# Interface substitutions in a minibinder against a halobacterial PemK/MazF toxin

The binder covers a surface made mostly of loops, with a few adjoining strands, on a PemK/MazF family toxin from a type II toxin-antitoxin system of Halobacteria. This surface mixes glycine, proline and aromatic residues with scattered charges. The starting 77-residue minibinder meets it with an N-terminal loop and its first helix.

Target sequence: MEAYARGDVVWHPAPFRDGGRPYIILSDDQHPFYGEEYMVAGVTTTGRDRAIELTPERWAEGGAPKRSWASPWYILTLKHATITDRLGQLTPTATDQIAQEITQLIGVDSR

Starting binder sequence: NEDEDPEFFSAADFREWKAYNRLVGPLLRLFIRKYPDASQEERDFMFFVIQEAARINPDYEVVRRRADRVVRRRLAQ

The two are predicted to dock like this:
Amino acid sequence: MEAYARGDVVWHPAPFRDGGRPYIILSDDQHPFYGEEYMVAGVTTTGRDRAIELTPERWAEGGAPKRSWASPWYILTLKHATITDRLGQLTPTATDQIAQEITQLIGVDSR
Amino acid sequence: NEDEDPEFFSAADFREWKAYNRLVGPLLRLFIRKYPDASQEERDFMFFVIQEAARINPDYEVVRRRADRVVRRRLAQ
């Protein structure tokens, strides 16, 4: 696959442990390093306040085997080369909801 | 086991997620289309039942038949 698309849910293995983490791609071709780097949000199995549950209708492709949540406070950049698998894809509406919550937490439009 | 890291997923979790993509996602979409008037609570029940069936036996037709039997009974209420 060339570049991961906004809404893709991807797997990032841990370098020193047998396992890793899923992440949601939030960036798209407006990112200056798109295809090489991605802005992402982490996925958890703990349903905390402000987290967005990845319910079945929020997936365009695939789904989660356990109840899972997007964590809008757990944001980072991943390199393309460190991602090993694509697990599925969220709908654009679900991805936008996650991005909106991130924006509220960062405070660009906190009124 | 970094006890305070709820974001870590084991290799077994990863394998389960891949098996899920082969079964549960498509099945849930099939059930949502089959039962278009289901409430959100009923859809949450569908997801739970499909998920549990897939954990017991990750075979598409087994999961489909078992989950549908349970879902049909609930929705007939």
């Amino acid at each position: 696959m060339e570049a991961y698309a906004r809404g893709d849910v991807v797997w990032h293995p841990a370098p020193f442990r047998d396992g890793g983490r899923p992440y949601i791609i939030l960036s798209d071709d407006q990112h200056p390093f798109y295809g090489e780097e991605y802005m992402v949000a982490g996925v958890t199995t703990t349903g905390r306040d402000r987290a967005i549950e990845l319910t079945p209708e929020r997936w365009a492709e695939g789904g989660a085997p356990k109840r899972s949540w997007a964590s809008p406070w757990y944001i980072l950049t991943l390199k393309h080369a460190t991602i090993t698998d694509r697990l599925g894809q969220l709908t654009p509406t679900a991805t936008d909801q996650i991005a909106q919550e991130i924006t509220q937490l960062i405070g660009v439009d906190s009124r | 086991n970094e006890d305070e890291d709820p974001e870590f997923f084991s290799a077994a979790d990863f394998r389960e997620w891949k098996a899920y993509n082969r079964l549960v996602g498509p099945l849930l979409r099939l059930f949502i289309r089959k039962y278009p008037d289901a409430s959100q609570e009923e859809r949450d029940f569908m997801f739970f039942v499909i998920q549990e069936a897939a954990r017991i036996n990750p075979d598409y037709e087994v999961v489909r038949r078992r989950a549908d039997r349970v879902v049909r009974r609930r929705l007939a209420q």

All structures and effects described here are model predictions, untested by experiment. Each design is made from the template, the best sequence so far, and compared with it.

1. Per the model, E2D+Q40R probably leaves recognition of the target intact. Binder position 2 only grazes target Arg17 with either acidic side chain, and position 40, in helix 2, makes no lasting contact before or after. The starting sequence remains the template.

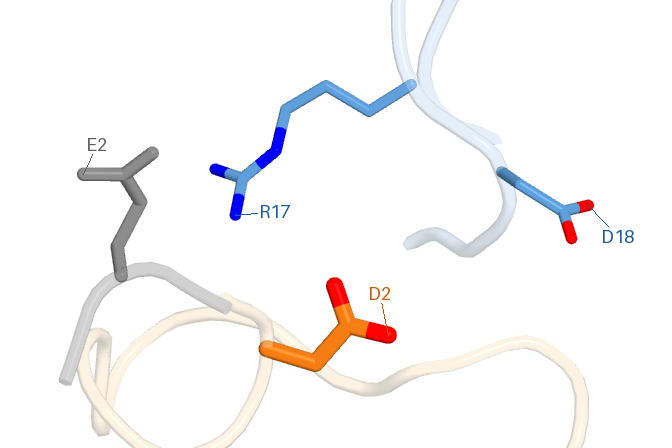
E2D near target Arg17 and Asp18, with the old binder laid onto the new pose, the old side chain gray, the new one orange and target residues blue. These views use one predicted model apiece and draw its polar contacts as dashes; the discussion ignores those that don't recur across predictions.

2. Predicted affinity after E16F stands below that of the template. Binder Glu16, in helix 1, rests against target Pro65, whereas the variant cannot be placed reliably. A flexible acid may suit this spot, next to target Lys66, better than a bulky ring.

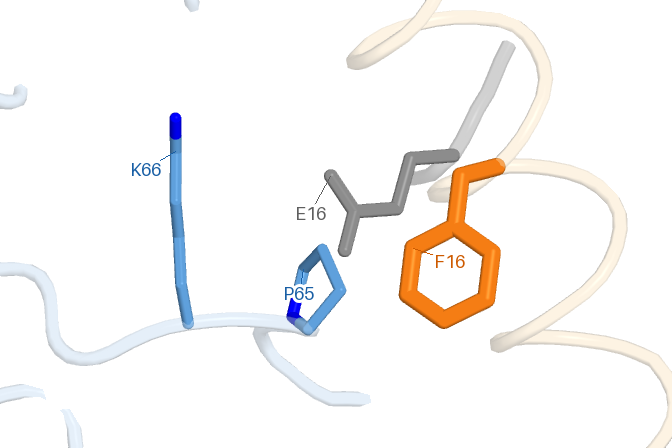
E16F beside target Pro65 and Lys66.

3. The W17Y variant is expected to bind the target less avidly than the template. Binder Trp17, in helix 1, lies among target Pro22, Trp59, Ala64, Pro65 and Leu87 and hydrogen-bonds to the Gly63 backbone. The variant's pose is uncertain, but tyrosine presumably cannot reproduce both the breadth of the indole and the position of its hydrogen-bond donor.

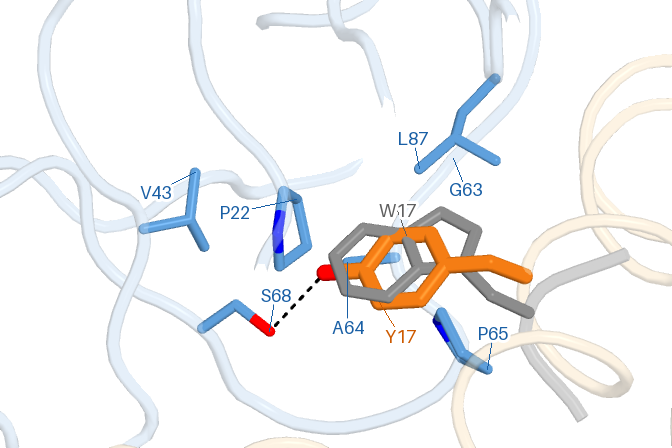
W17Y among target Pro22, Gly63, Ala64, Pro65 and Leu87.

4. In simulations of the complex, the F9S variant is predicted to bind less favorably than the template. Phe9, in the binder's loop, contacts target Trp11, Pro22, Val43, Thr44 and Thr45 while its backbone pairs with Gly20. No dependable structure emerges with serine, which is probably too small and polar to fill this site.

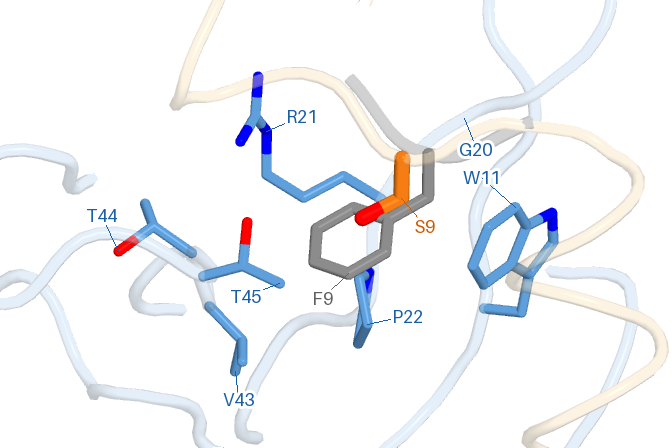
F9S with target Trp11, Gly20, Pro22 and Val43 to Thr45.

5. E7F+Y20F leaves the predicted hold on the target tighter than the template's. In the binder's loop, Phe7 keeps the contacts of glutamate with target Arg21, Thr44 and Tyr74 and adds Gly42, Val43 and Ser71. In helix 1, Phe20 covers target Gly63, Ala64 and Pro65 just as tyrosine does. The wider packing at position 7 is a plausible cause, although this design does not separate the substitutions. Both enter the template.

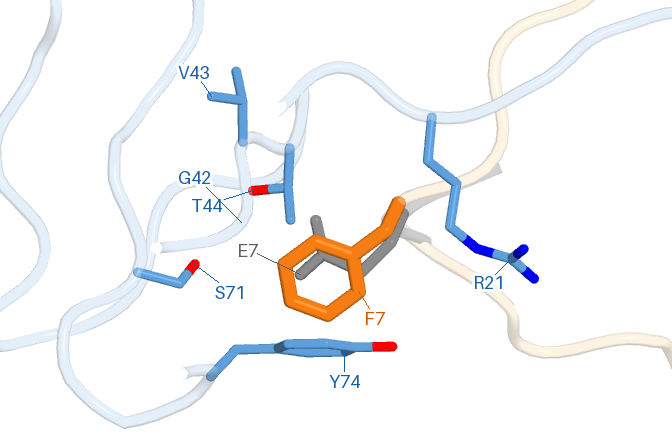
E7F with target Arg21, Gly42 to Thr44, Ser71 and Tyr74.

6. Per the model, F14R+F20Y probably impairs recognition of the target. Binder Phe14, in helix 1, sits against target Trp11, Asp85 and Leu87, and binder Phe20 against target Gly63 to Pro65. Both substitutions add polarity at packed positions, but the complex is too uncertain to show what either does.

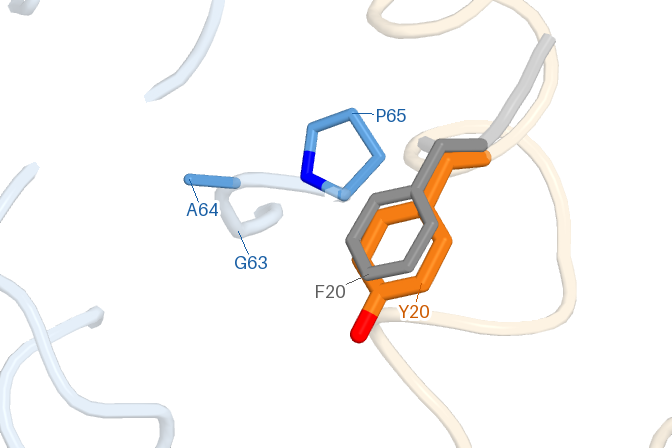
F20Y beside target Gly63, Ala64 and Pro65.

7. Computed affinity after F20L falls below that of the template. Leucine retains the hydrophobicity of binder Phe20, so the loss suggests that shape matters. A flat ring may lie better on the exposed backbone of target Gly63 to Pro65, although the variant gives no reliable geometry to confirm this.

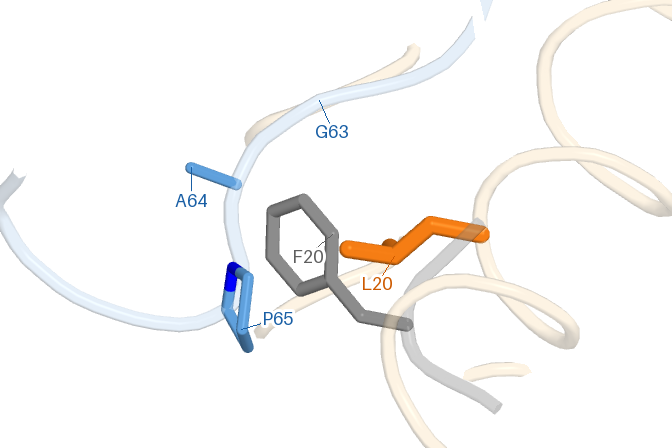
F20L beside target Gly63, Ala64 and Pro65.

8. The F48V variant is predicted to bind far more avidly than the template. In helix 2 of the binder, Phe48 has no stable contact, whereas Val48 meets target Pro56 and Glu57. Along the same helix, binder Phe47 gains contact with target Gly62, and binder Arg55 with target Pro65. The smaller side chain apparently lets helix 2 settle against the target, and Val48 is carried forward.

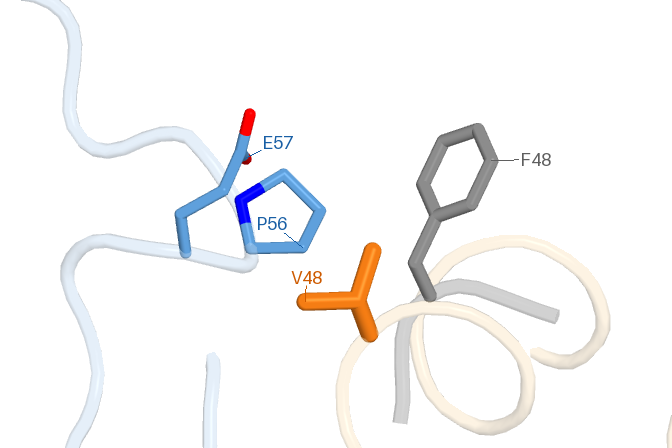
F48V near target Pro56 and Glu57, with the old binder laid onto the new pose.

9. In simulations, the F20R+V48M variant is predicted to bind far less favorably than the template and adopts no well-defined pose. The binder trades the ring over target Gly63 to Pro65 for a charged chain, and the compact valine at target Pro56 and Glu57 for a longer residue. Either change could disturb the seating of its helix.

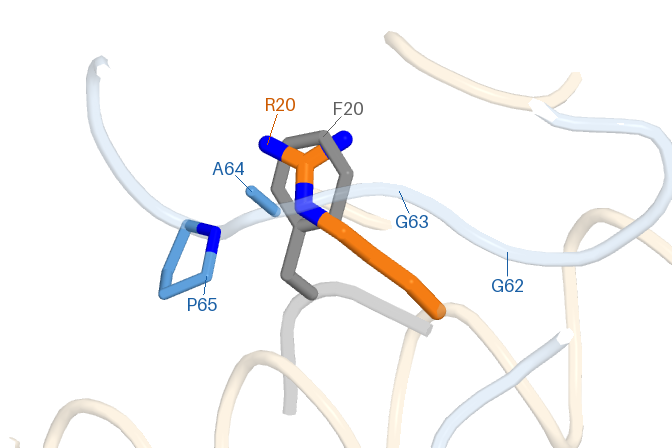
F20R with target Gly62 to Pro65.

10. F8Q+F20V leaves the modelled hold on the target much looser than the template's. Phe8, in the binder's loop, lies along target Arg17, Gly19 and Gly20, so both substitutions remove a ring from a glycine-containing stretch. Loss of flat packing surface is a reasonable explanation, but the variant's placement is unresolved and the share of each substitution unknown.

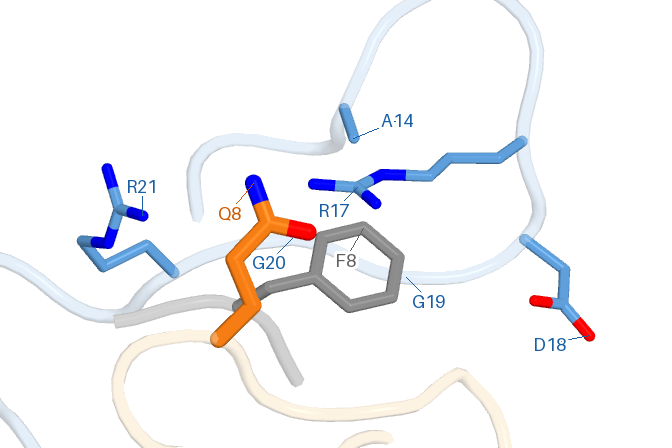
F8Q with target Ala14 and Arg17 to Arg21.

11. Per the model, E2D+F7E probably impairs recognition of the target. Binder Glu7 makes a backbone hydrogen bond with target Arg21 and still touches Thr44 and Tyr74, but lacks the ring's packing against Arg21, Gly42, Val43 and Ser71. Binder Asp2 only brushes target Arg17. Since E2D appears harmless in design 1, the loss most likely reflects removal of Phe7.

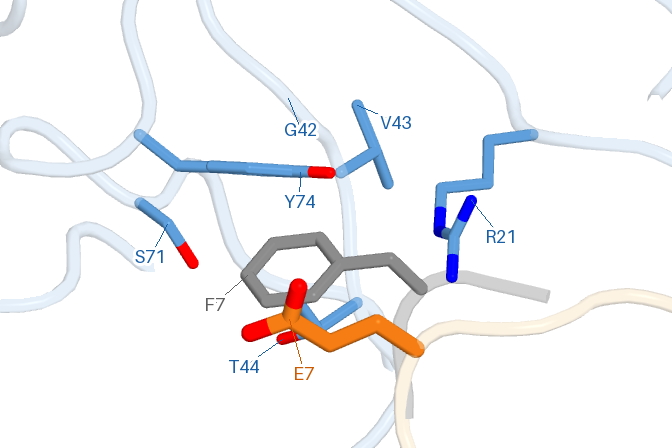
F7E with target Arg21, Gly42 to Thr44, Ser71 and Tyr74.

12. Predicted affinity after F20Y+F47N stands far below that of the template. Binder Tyr20 preserves the contacts of phenylalanine. In helix 2, however, Phe47 spans target Trp59, Ala60, Glu61 and Gly62, while Asn47 finds no steady partner, and binder Arg55 also loses its packing against target Pro65. This points to a loosened helix 2, without excluding a cost from the tyrosine hydroxyl.

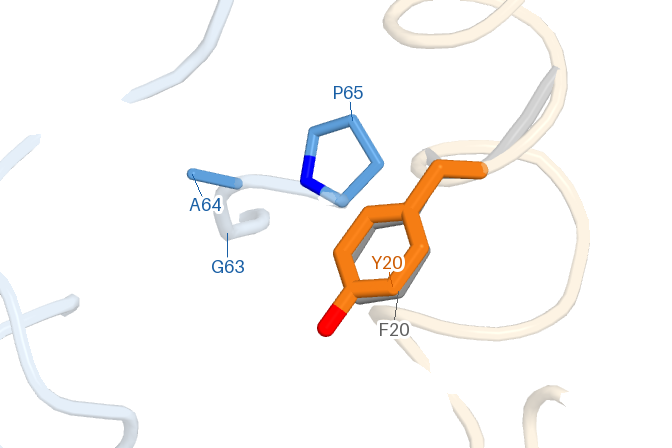
F20Y with target Gly63 to Pro65.

13. In simulations, the E2N+F9S variant is computed to bind less favorably than the template. Binder position 2 stays out of the interface. Binder Ser9 keeps the backbone hydrogen bond with target Gly20 and contact with Trp11, but gives up Pro22, Thr44 and Thr45. New polar contacts, including a salt bridge from binder Asp5 to target Arg17, seem unable to replace the ring, consistent with design 4.

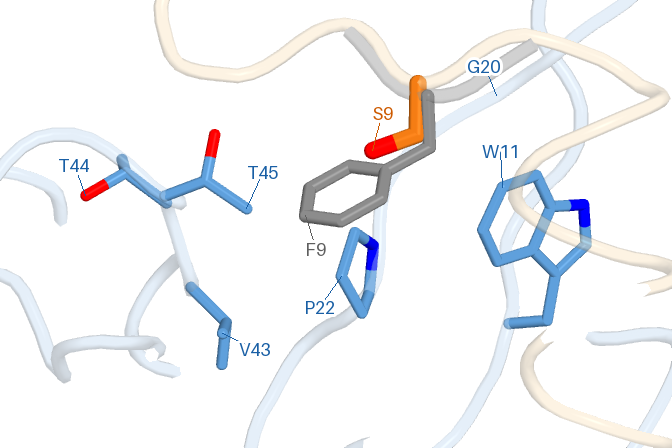
F9S among target Trp11, Gly20, Pro22, Thr44 and Thr45.

14. The F47V+R55I variant is expected to bind far less avidly than the template. Binder Arg55 hydrogen-bonds to the backbone of target Leu54 and Ala64 and leans on Pro56 and Pro65, whereas Ile55, with no side-chain donor, merely skims Ala64 and Pro65. Binder Val47 scarcely reaches target Pro56 and Trp59. Both losses on helix 2 may contribute, despite a new hydrogen bond from binder Gln51 to the target Gly62 backbone.

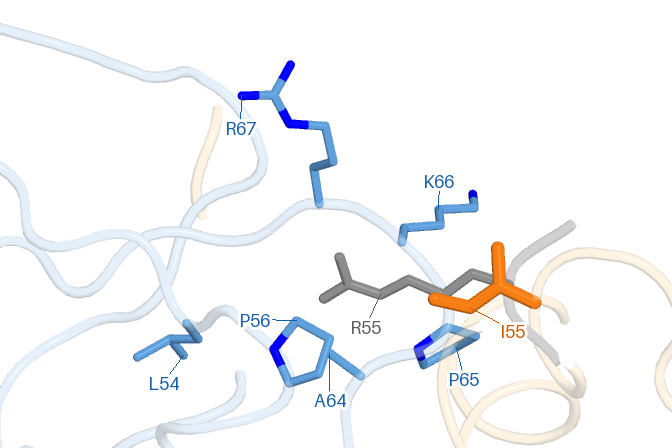
R55I with target Leu54, Pro56 and Ala64 to Arg67.

15. D13W+F14V leaves the computed hold on the target looser than the template's. Binder position 13, in helix 1, exchanges a salt bridge with target Lys66 for packing against Thr45 and Lys66. Binder Val14 reaches target Trp11 but not Asp85 or Leu87. Either loss may outweigh the gains elsewhere, which include contact between binder Lys18 and target Asp85.

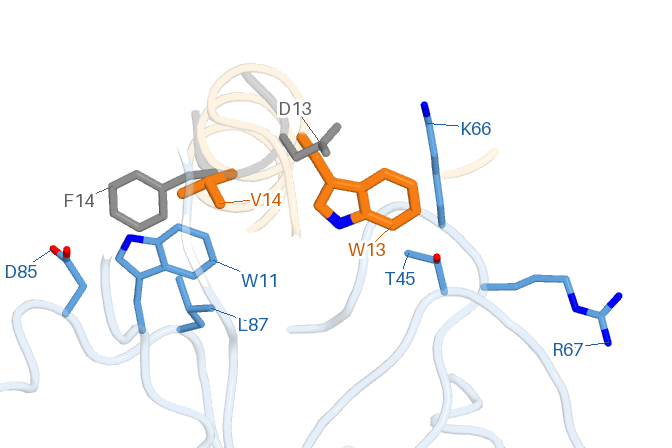
D13W+F14V with target Trp11, Thr45, Lys66, Asp85 and Leu87.

16. Per the model, F14K+F47H probably enhances recognition of the target. Binder Lys14 loses target Leu87 but stays against Trp11 and Asp85, forming a salt bridge with the latter. Binder His47 keeps a ring on target Trp59 to Glu61 and adds hydrogen bonds to the backbone of Trp59 and Gly62. Each thus adds polar bonding while retaining much of the packing, and neither can be credited alone. Both join the template.

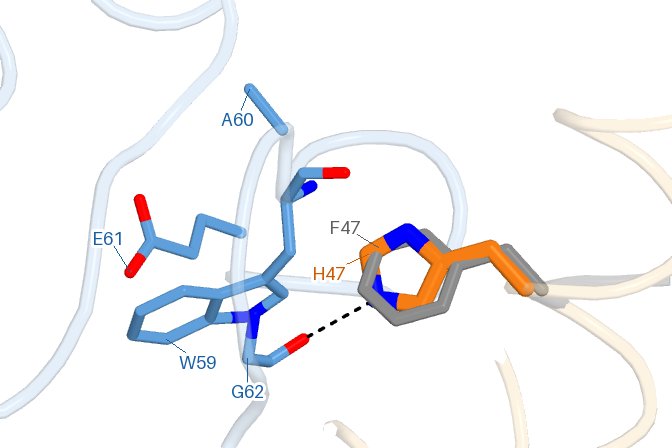
F47H beside target Trp59 to Gly62.

17. Modelled affinity after F20Y+R55Q stands far below that of the template. Binder Tyr20 again keeps the ring's contacts, but Gln55 loses arginine's hydrogen bonds to the backbone of target Ala64 and Lys66 and its contact with Pro65. The bonds from binder Glu16 to target Lys66 and from binder His47 to target Trp59 also disappear, while binder Leu28 and Ile32 meet target Pro56. Glutamine may be too short to anchor this loop, though its effect is not isolated.

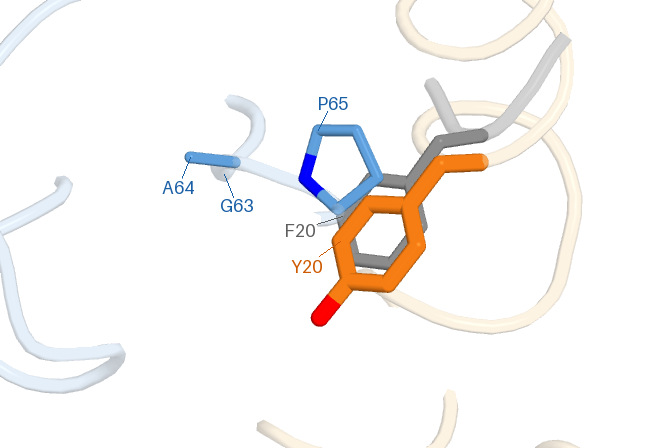
F20Y next to target Gly63, Ala64 and Pro65.

18. The K14L variant is predicted to bind about as well as the template. Binder Leu14 keeps contact with target Trp11 but loses Asp85, against which binder Lys18 now packs. The salt bridge from position 14 therefore seems dispensable, which hints that His47 matters more in design 16. The template retains Lys14.

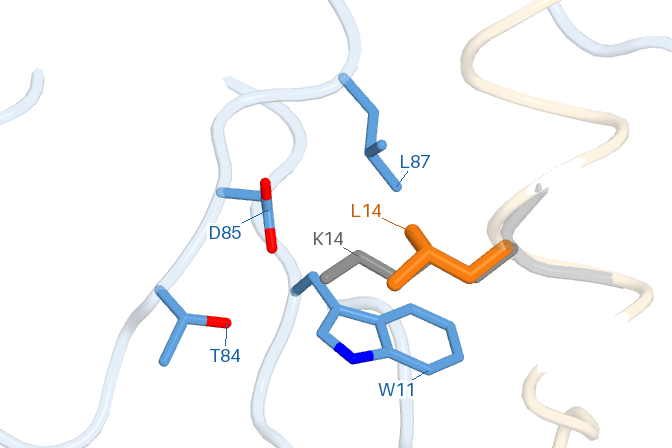
K14L with target Trp11, Thr84, Asp85 and Leu87.

19. In simulations, the N1W+S10N variant is predicted to bind less favorably than the template. In the binder's loop, position 1 loses a glancing contact with target Arg17, and position 10 stays at the fringe of target Trp11, Asp18 and Gly19. These contacts explain little. The cost may be indirect, since binder Ala11 loses its packing and backbone hydrogen bond with target Asp18.

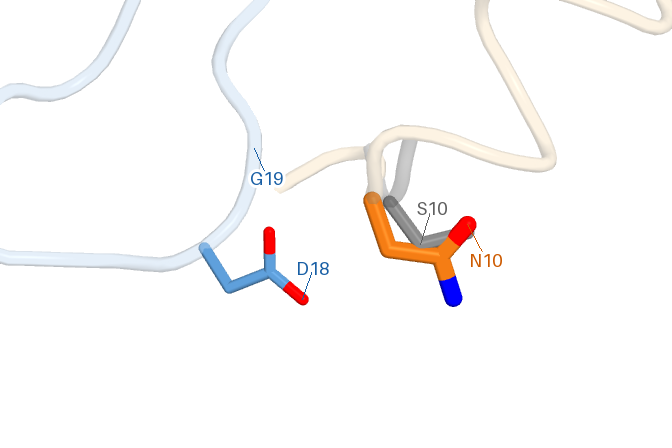
S10N near target Asp18 and Gly19.

The best sequence overall is design 16, which carries E7F+F14K+Y20F+F47H+F48V. It is predicted to bind far better than the starting binder, and its interface is modelled with confidence.

Final binder sequence: NEDEDPFFFSAADKREWKAFNRLVGPLLRLFIRKYPDASQEERDFMHVVIQEAARINPDYEVVRRRADRVVRRRLAQ

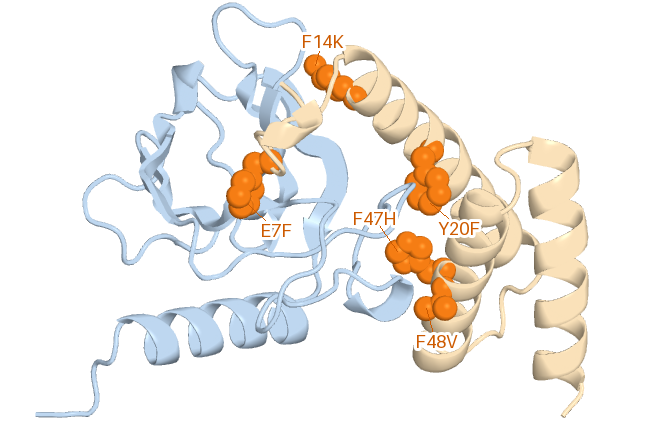
The whole final complex, with the target pale blue, the binder pale orange and the side chains that differ from the start as orange spheres.

For this target, the predictions favor a binder that lays aromatic rings on the loop surfaces and offers hydrogen bonds to their exposed backbone. In the binder's loop, this means phenylalanine at positions 7 and 9, and possibly 8, with backbone pairing to target Asp18 and Gly20 preserved. In helix 1, they favor Trp17 and Phe20 over target Gly63 to Pro65, with Glu16 and perhaps Asp13 near target Lys66. Binder position 14 accepts lysine or leucine against target Trp11.

In helix 2, the predictions favor a compact valine at 48, a ring at 47 (histidine in the best design) and the long hydrogen-bond donor Arg55, although the evidence for the last two comes from paired substitutions. They argue against a bulky ring at 48, short side chains at 47 or 55, a smaller ring at 17, and loss of the rings at 7, 9 or 20.